User: What surface of the acetyltransferase does this nanobody cover?

Target: MTTERDKMLAGQLYDASDAELKTARKQAREKIRNFNQEVVDTKRTELLKSWLGSTGENIYIEPHFACDYGTNIHVGENFYANFNCTMLDVCEIRIGKNAMLGPNVQLLTPLHPLDAEERIAGLEYGAPITIGDNVWIGGGAIILPGVKLGNNVVVGAGAVVTKSFGDNVVIAGNPARVIKRIDNEMGEI

Starting binder: QVQLQESGGGLVQAGGSLRLSCTTSGFTFSLLPMSWFRQAPGEEREFVGAIFIQTGTTYYADSVKGRFTISRDNAKNTFYLQMNSLKTEDTAVYYCAALGRLGGTGLAKTYWGQGTQVTVSS

This is the structural model for those sequences.
Amino acid sequence: MTTERDKMLAGQLYDASDAELKTARKQAREKIRNFNQEVVDTKRTELLKSWLGSTGENIYIEPHFACDYGTNIHVGENFYANFNCTMLDVCEIRIGKNAMLGPNVQLLTPLHPLDAEERIAGLEYGAPITIGDNVWIGGGAIILPGVKLGNNVVVGAGAVVTKSFGDNVVIAGNPARVIKRIDNEMGEI
Amino acid sequence: QVQLQESGGGLVQAGGSLRLSCTTSGFTFSLLPMSWFRQAPGEEREFVGAIFIQTGTTYYADSVKGRFTISRDNAKNTFYLQMNSLKTEDTAVYYCAALGRLGGTGLAKTYWGQGTQVTVSS
Repeated sequence: MTTERDKMLAGQLYDASDAELKTARKQAREKIRNFNQEVVDTKRTELLKSWLGSTGENIYIEPHFACDYGTNIHVGENFYANFNCTMLDVCEIRIGKNAMLGPNVQLLTPLHPLDAEERIAGLEYGAPITIGDNVWIGGGAIILPGVKLGNNVVVGAGAVVTKSFGDNVVIAGNPARVIKRIDNEMGEI
Repeated sequence: QVQLQESGGGLVQAGGSLRLSCTTSGFTFSLLPMSWFRQAPGEEREFVGAIFIQTGTTYYADSVKGRFTISRDNAKNTFYLQMNSLKTEDTAVYYCAALGRLGGTGLAKTYWGQGTQVTVSS
């Protein structure tokens, strides 16, 4: 483990004030500004494809989008996100195919030390978020660091997702809980 | 309560192999990184390697790359450090560590095992 970036991505205690990390966040802020001021849909998508860690071909994100780096975000084919979504990608955020995010959805990978002295010293951790295929996330939902969602998951509006959930469930509330299981019979025509 | 317990340490000759185990209980933080550290007498604790269990992604210190492998048995709440081609400078107390997130917050704390001694003789 040689750089603060290596420590950050590995979920280890790292110094967010590191010069390489500061420069990377400053570069991301310029990308964010360019993306959010662009009114032409196809140009916004081109900016995402050149910037994000990886994307599908047919992707769409509404402004105003925010993130820490952008380069640690990976989205699959037919990804859609509505207005004002935040993806804090100190650790990787990986999203499968056909995912749809409502407005004001927050995907948060940063963690801070419970110990106040470590936190005041500017030390941080992170944990990745992994989201499967065909996931629908209601507006205002918050996904906490380290959460994995399986395939065919529906997240209710305003939910706070504090733990992982497997395939084929509807989850809602704070903390989010399974409120319904999804029958996959409708997935065949 | 969160508990981590290392086992499998011992005396081994240089060039040999050893497998350490870390058994976890009292929490379901399997989504956060699990790590191995080591500490030689009179030295600071040093990172050995880590795994993000949900992705399978591993990281290793340069001094152990290619010789050490981290793995997990999903059924047993146990993760392992396989140490091959051991050198005398690998002699240390080895600790497992887990990062635990506090409830619905963005706050976390590292939990440590008590350590297991590994001694590599020439």

Model: It covers mostly loops, around target L9 to Q12, L111 to L114, Y125 to P128 and L144 to K148. Every structure and outcome here is a computer prediction, not a measurement. Numbering is sequential along each chain, with no antibody scheme, and each mutant is compared with the parent sequence, the best design so far.

User: In the binder's CDR2, Q54 rests against target K148. What does Q54->E do?

Model: The modelled interaction gets stronger, and the swap is kept. E54 retains that contact and hydrogen-bonds to target S164. Its negative charge may also suit the nearby lysine.

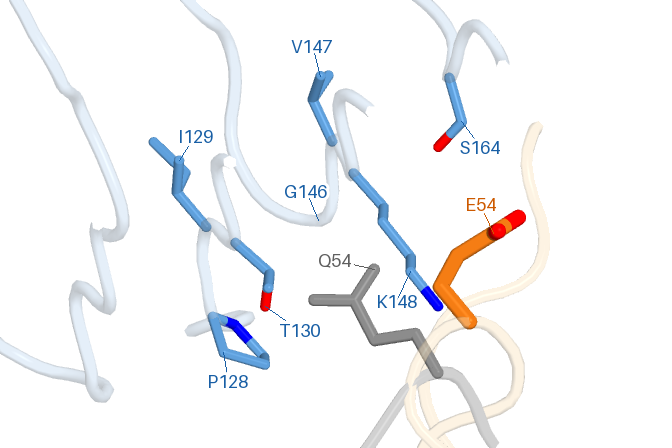
Q54->E beside target K148 and S164, with the old side chain gray, the new one orange and the target blue. Here and below, any dashes link polar atoms that lie close in one sampled model; the description keeps to bonds found in a majority of the models.

User: In CDR3, A108 touches target L111 and pairs backbones with target H112 and L114. What about A108->S?

Model: It is predicted to weaken binding greatly, so alanine stays. Serine keeps those contacts and adds a hydrogen bond to the target H112 backbone, so the contacts don't explain the loss. Burying a hydroxyl here may be costly.

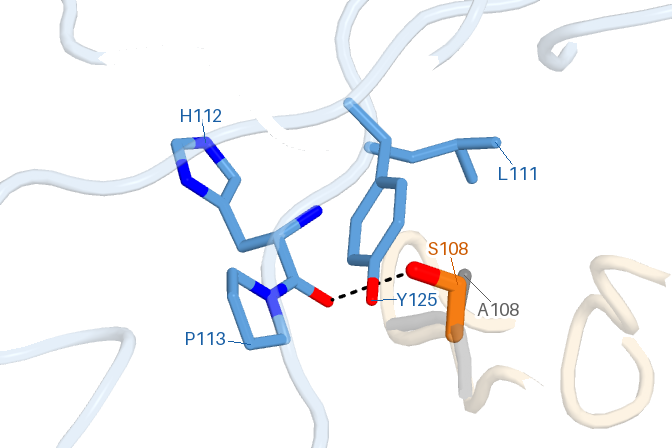
A108->S beside target L111 and H112.

User: And E54->Q + R101->F + L107->I + T110->I? E54 bonds to target S164, and R101 to the backbones of target P145 and T162. L107 touches target H112 and L114, while T110 bonds to target Y125.

Model: This mutant is predicted to bind far worse and is dropped. I107 keeps its neighbors and Q54 finds other hydrogen bonds, but F101 and I110 lose theirs. Losing arginine's backbone bonds may matter, though no swap is isolated.

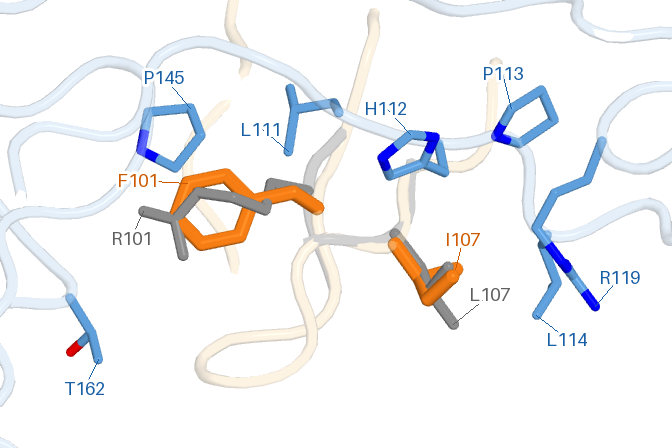
R101->F + L107->I near target L111, H112, L114 and P145.

User: What about L32->V + A50->M + E54->N + L99->F? In order, the old residues contact target A127, graze A10 and Q12, bond to S164 and contact Y125.

Model: The set is predicted to destabilize the complex severely and is discarded. No reliable binding arrangement emerges, so contacts can't identify the cause.

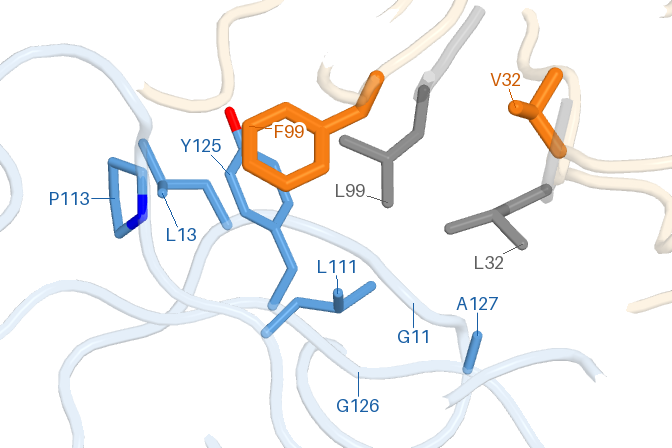
L99->F + L32->V overlaid on the parent's pose, near target Y125 and A127.

User: How does M34->V + I53->V + T57->I + G106->L fare? Only G106 has a steady contact, a backbone hydrogen bond with target H112.

Model: It is expected to be a stronger binder and becomes the parent sequence. L106 keeps the bond and nestles against target L108 and P145, while I57 grazes target E92. Covering that hydrophobic patch plausibly helps, but the other swaps may contribute.

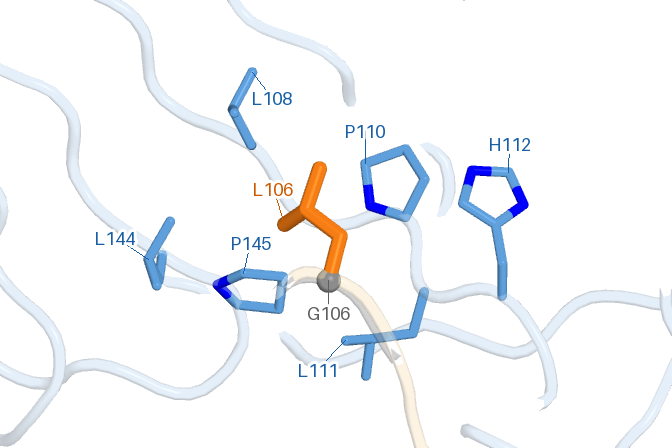
G106->L beside target L108, H112 and P145.

User: L107 lies against target H112 and L114. What happens with L107->N?

Model: The modelled interaction gets weaker, so leucine stays. Asparagine bonds to the target H112 backbone but gives up the packing, and binder K109 loses contact with target L114. Nonpolar contact seems worth more here than an extra hydrogen bond.

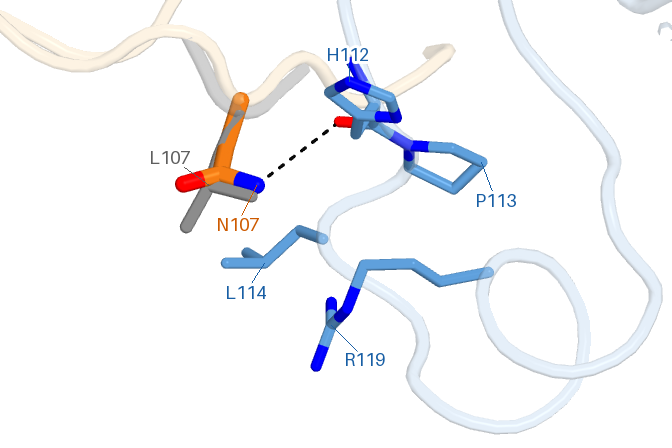
L107->N beside target H112 and L114.

User: P33 touches target G11, and T110 bonds to target Y125. G103 skims target L144 and T162. What of P33->A + G103->P + T110->R?

Model: Together they are predicted to stabilize the complex, and all carry forward. R110 lies against target Y125, A33 and P103 have no steady contacts, and binder S35 loses its bond to target Q12. Arginine covering the ring or proline stiffening CDR3 could explain the gain.

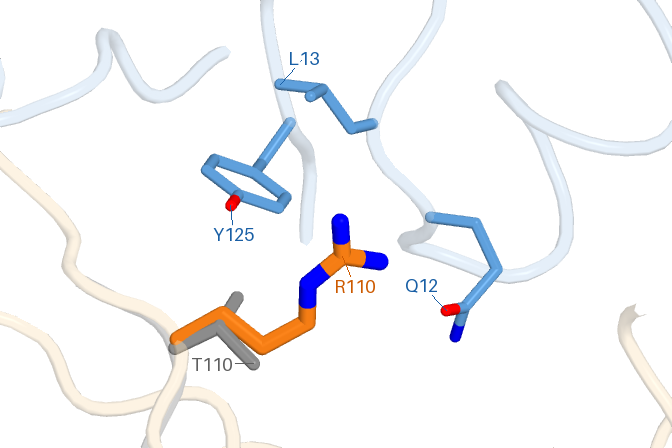
T110->R beside target Y125.

User: K109 leans on target L114. Does K109->S matter?

Model: Predicted binding is about the same, and lysine stays. Serine hardly reaches that leucine, suggesting the contact contributes little.

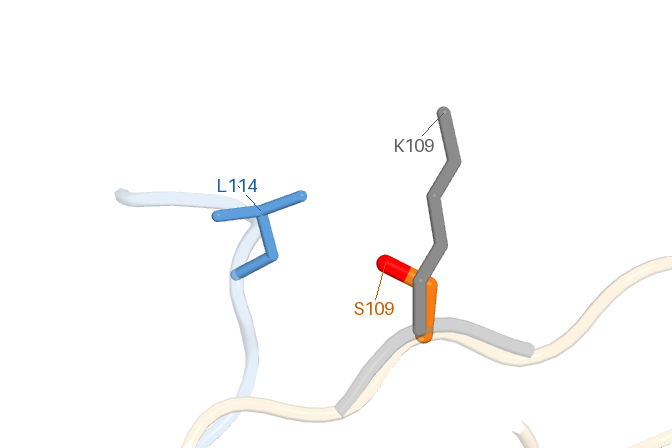
K109->S beside target L114.

User: What about F52->M + E54->Y + R101->T? F52 spans target A10, G11, A127 and P128, and E54 bonds to target S164. Besides bonding to backbone, R101 lies along target L111, L144 and P145.

Model: The mutant is predicted to bind worse and is set aside. M52 holds only target P128, Y54 touches target S164 without bonding, and T101 just brushes target L111. Any of these losses could contribute.

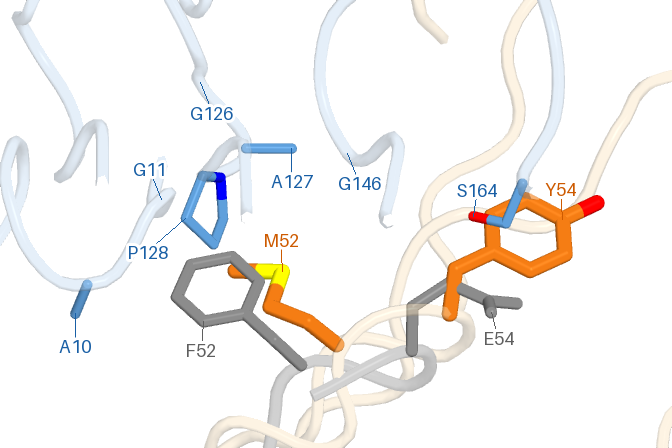
F52->M + E54->Y near target A10, P128 and S164.

User: Y59 sits against target L9 and A10. And Y59->W?

Model: The modelled interaction is essentially unchanged, so tyrosine remains. Tryptophan covers the same helical residues, so either ring seems to serve.

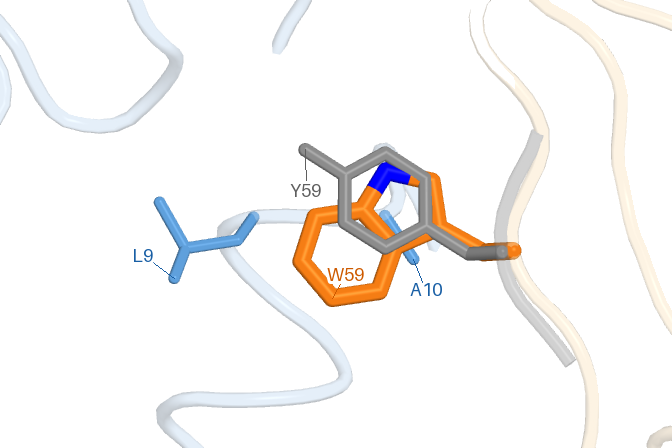
Y59->W beside target L9 and A10.

User: What does S35->L + F52->M + R110->Y do? S35 grazes target Q12, F52 bridges the target's A10 and P128 regions, and R110 contacts target Y125.

Model: It is predicted to weaken binding and isn't kept. L35 meets target Q12 and Y110 bonds to the backbones of target G11 and L13, but M52 loses target G11 and A127. The gains may not repay losing phenylalanine's broad ring.

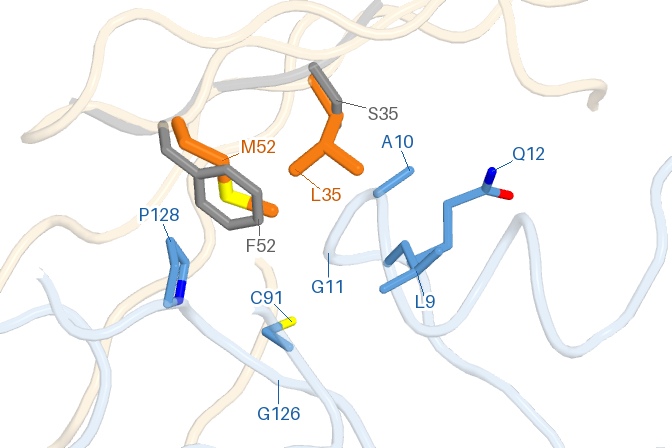
F52->M + S35->L near target A10, Q12 and P128.

User: And F52->M + L106->T + A108->I + R110->W? F52 and R110 sit as before, L106 covers target L108 and P145, and A108 pairs backbones with target H112 and L114.

Model: This is expected to be a much weaker binder, so the parent sequence stands. Binder positions 106 and 108 lose their backbone pairing, W110 shifts to target G11 and Q12, and M52 covers less. Branched isoleucine may displace CDR3, though it isn't tested alone.

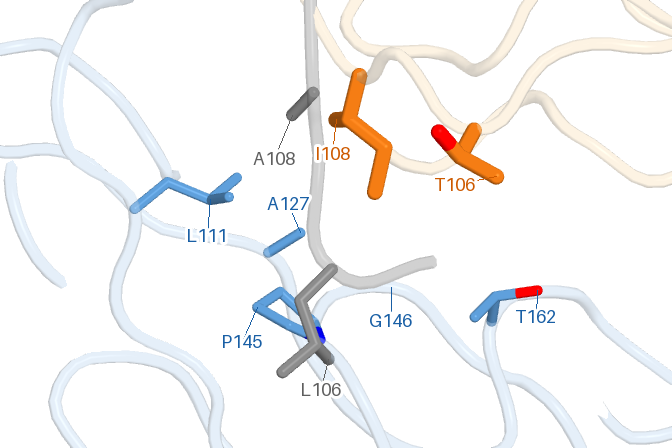
A108->I + L106->T near target L111, A127 and T162, with the old binder overlaid on the new pose.

User: L32 contacts target L111 and A127, S35 skims target Q12, and E54 bonds to target S164. What about L32->R + S35->I + E54->R?

Model: The modelled interaction gets far weaker, and the mutant is dropped. It has no dependable placement, so repulsion between R54 and target K148 is only a guess.

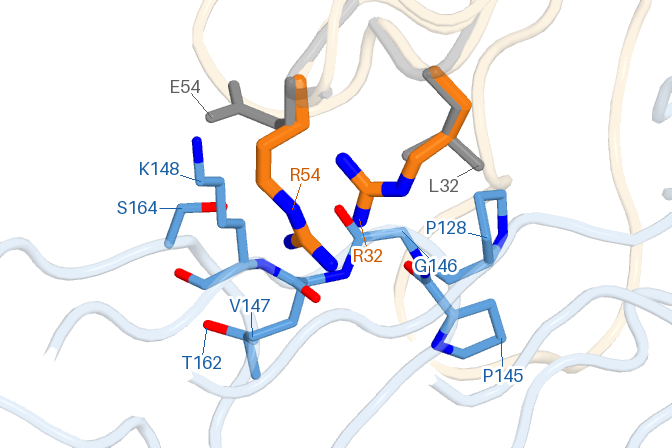
E54->R + L32->R overlaid on the parent's pose, near target P145, K148 and S164.

User: How about S35->G + L99->R + L106->V + R110->G? S35 grazes target Q12, L99 and R110 touch target Y125, and L106 covers target L108 and P145.

Model: These swaps are predicted to destabilize the complex and aren't adopted. R99 bonds to target Q12 and the G110 backbone to target Y125, but V106 no longer reaches target L108. Reduced packing may outweigh the new bonds.

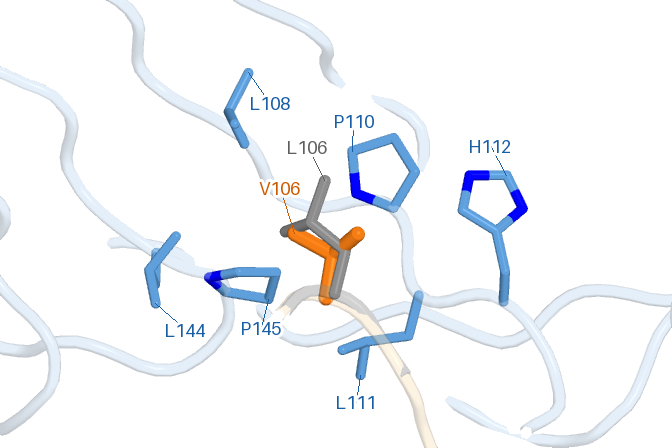
L106->V beside target L108 and P145.

User: What of S30->E + V53->T + I57->T + R110->E? S30 brushes target T162, R110 touches target Y125, and the others lack steady contacts.

Model: It is predicted to bind about as well, and the parent sequence stays. E110 still lies against target Y125, while the rest make little or no contact. Positive charge at binder position 110 appears unnecessary.

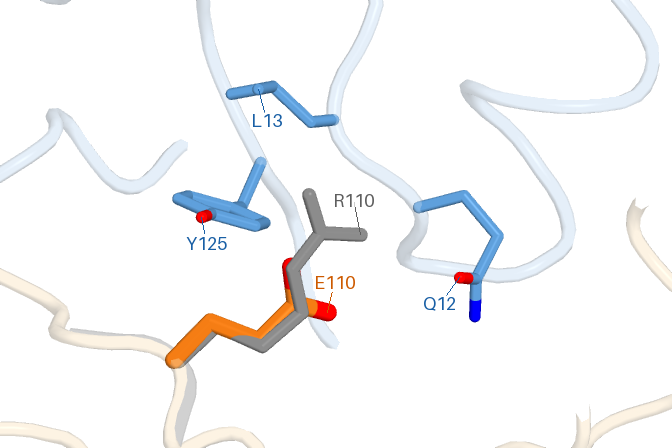
R110->E beside target Y125.

User: And T105->V + L107->D + A108->K + R110->K? T105 skims target L144, L107 and A108 hold target H112 and L114, and R110 meets target Y125.

Model: The combination is predicted to weaken binding sharply and is discarded. Its placement is too uncertain to read contacts, but charges at binder positions 107 and 108 may suit this close, largely nonpolar fit poorly.

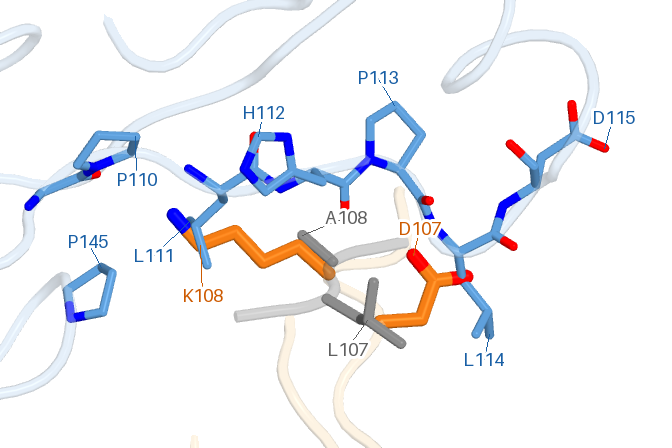
A108->K + L107->D overlaid on the parent's pose, near target L111, H112 and L114.

User: L32 rests on target L111 and A127. What does L32->D do?

Model: Predicted binding hardly changes, and leucine is retained. Aspartate only grazes the target, and binder R101 loses its contact with target L144 and its bond to target T162. The contacts don't explain this tolerance.

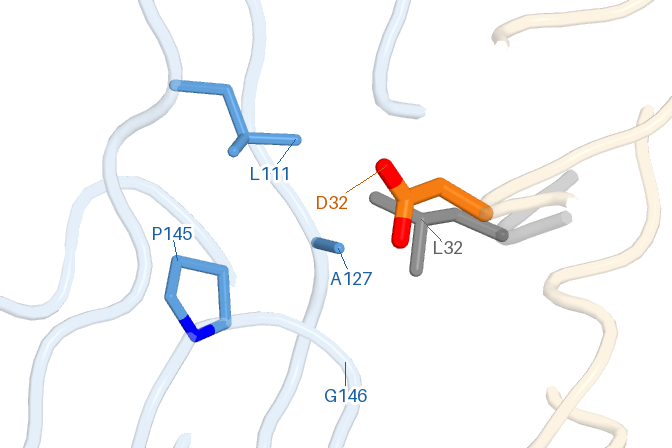
L32->D beside target L111, A127 and P145.

User: Which design is best overall?

Model: The one carrying P33->A + M34->V + I53->V + Q54->E + T57->I + G103->P + G106->L + T110->R, which is predicted to bind far better than the start.

Its sequence: QVQLQESGGGLVQAGGSLRLSCTTSGFTFSLLAVSWFRQAPGEEREFVGAIFVETGITYYADSVKGRFTISRDNAKNTFYLQMNSLKTEDTAVYYCAALGRLPGTLLAKRYWGQGTQVTVSS

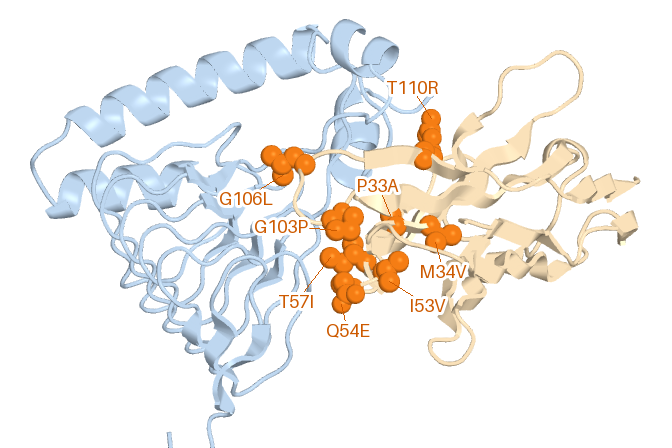
The final complex, with the target pale blue, the binder pale orange and changed side chains as orange spheres.

User: What does this target want from a binder?

Model: The predictions favor a CDR3 that pairs backbones with target H112 and L114, with small, nonpolar alanine at binder position 108 and leucine at 107. They also favor glutamate at 54, near target K148 and S164. Single swaps support each of these choices.

Combined swaps suggest, less firmly, leucine at 106 for target L108 and P145, arginine at 101 for the target P145 backbone, and phenylalanine at 52 to bridge the target's A10 and P128 regions. Binder positions 32, 59, 109 and 110 tolerate some variety.

The predictions argue against polar or bulky residues at binder position 108, polar ones at 107, and giving up nonpolar packing merely to add hydrogen bonds.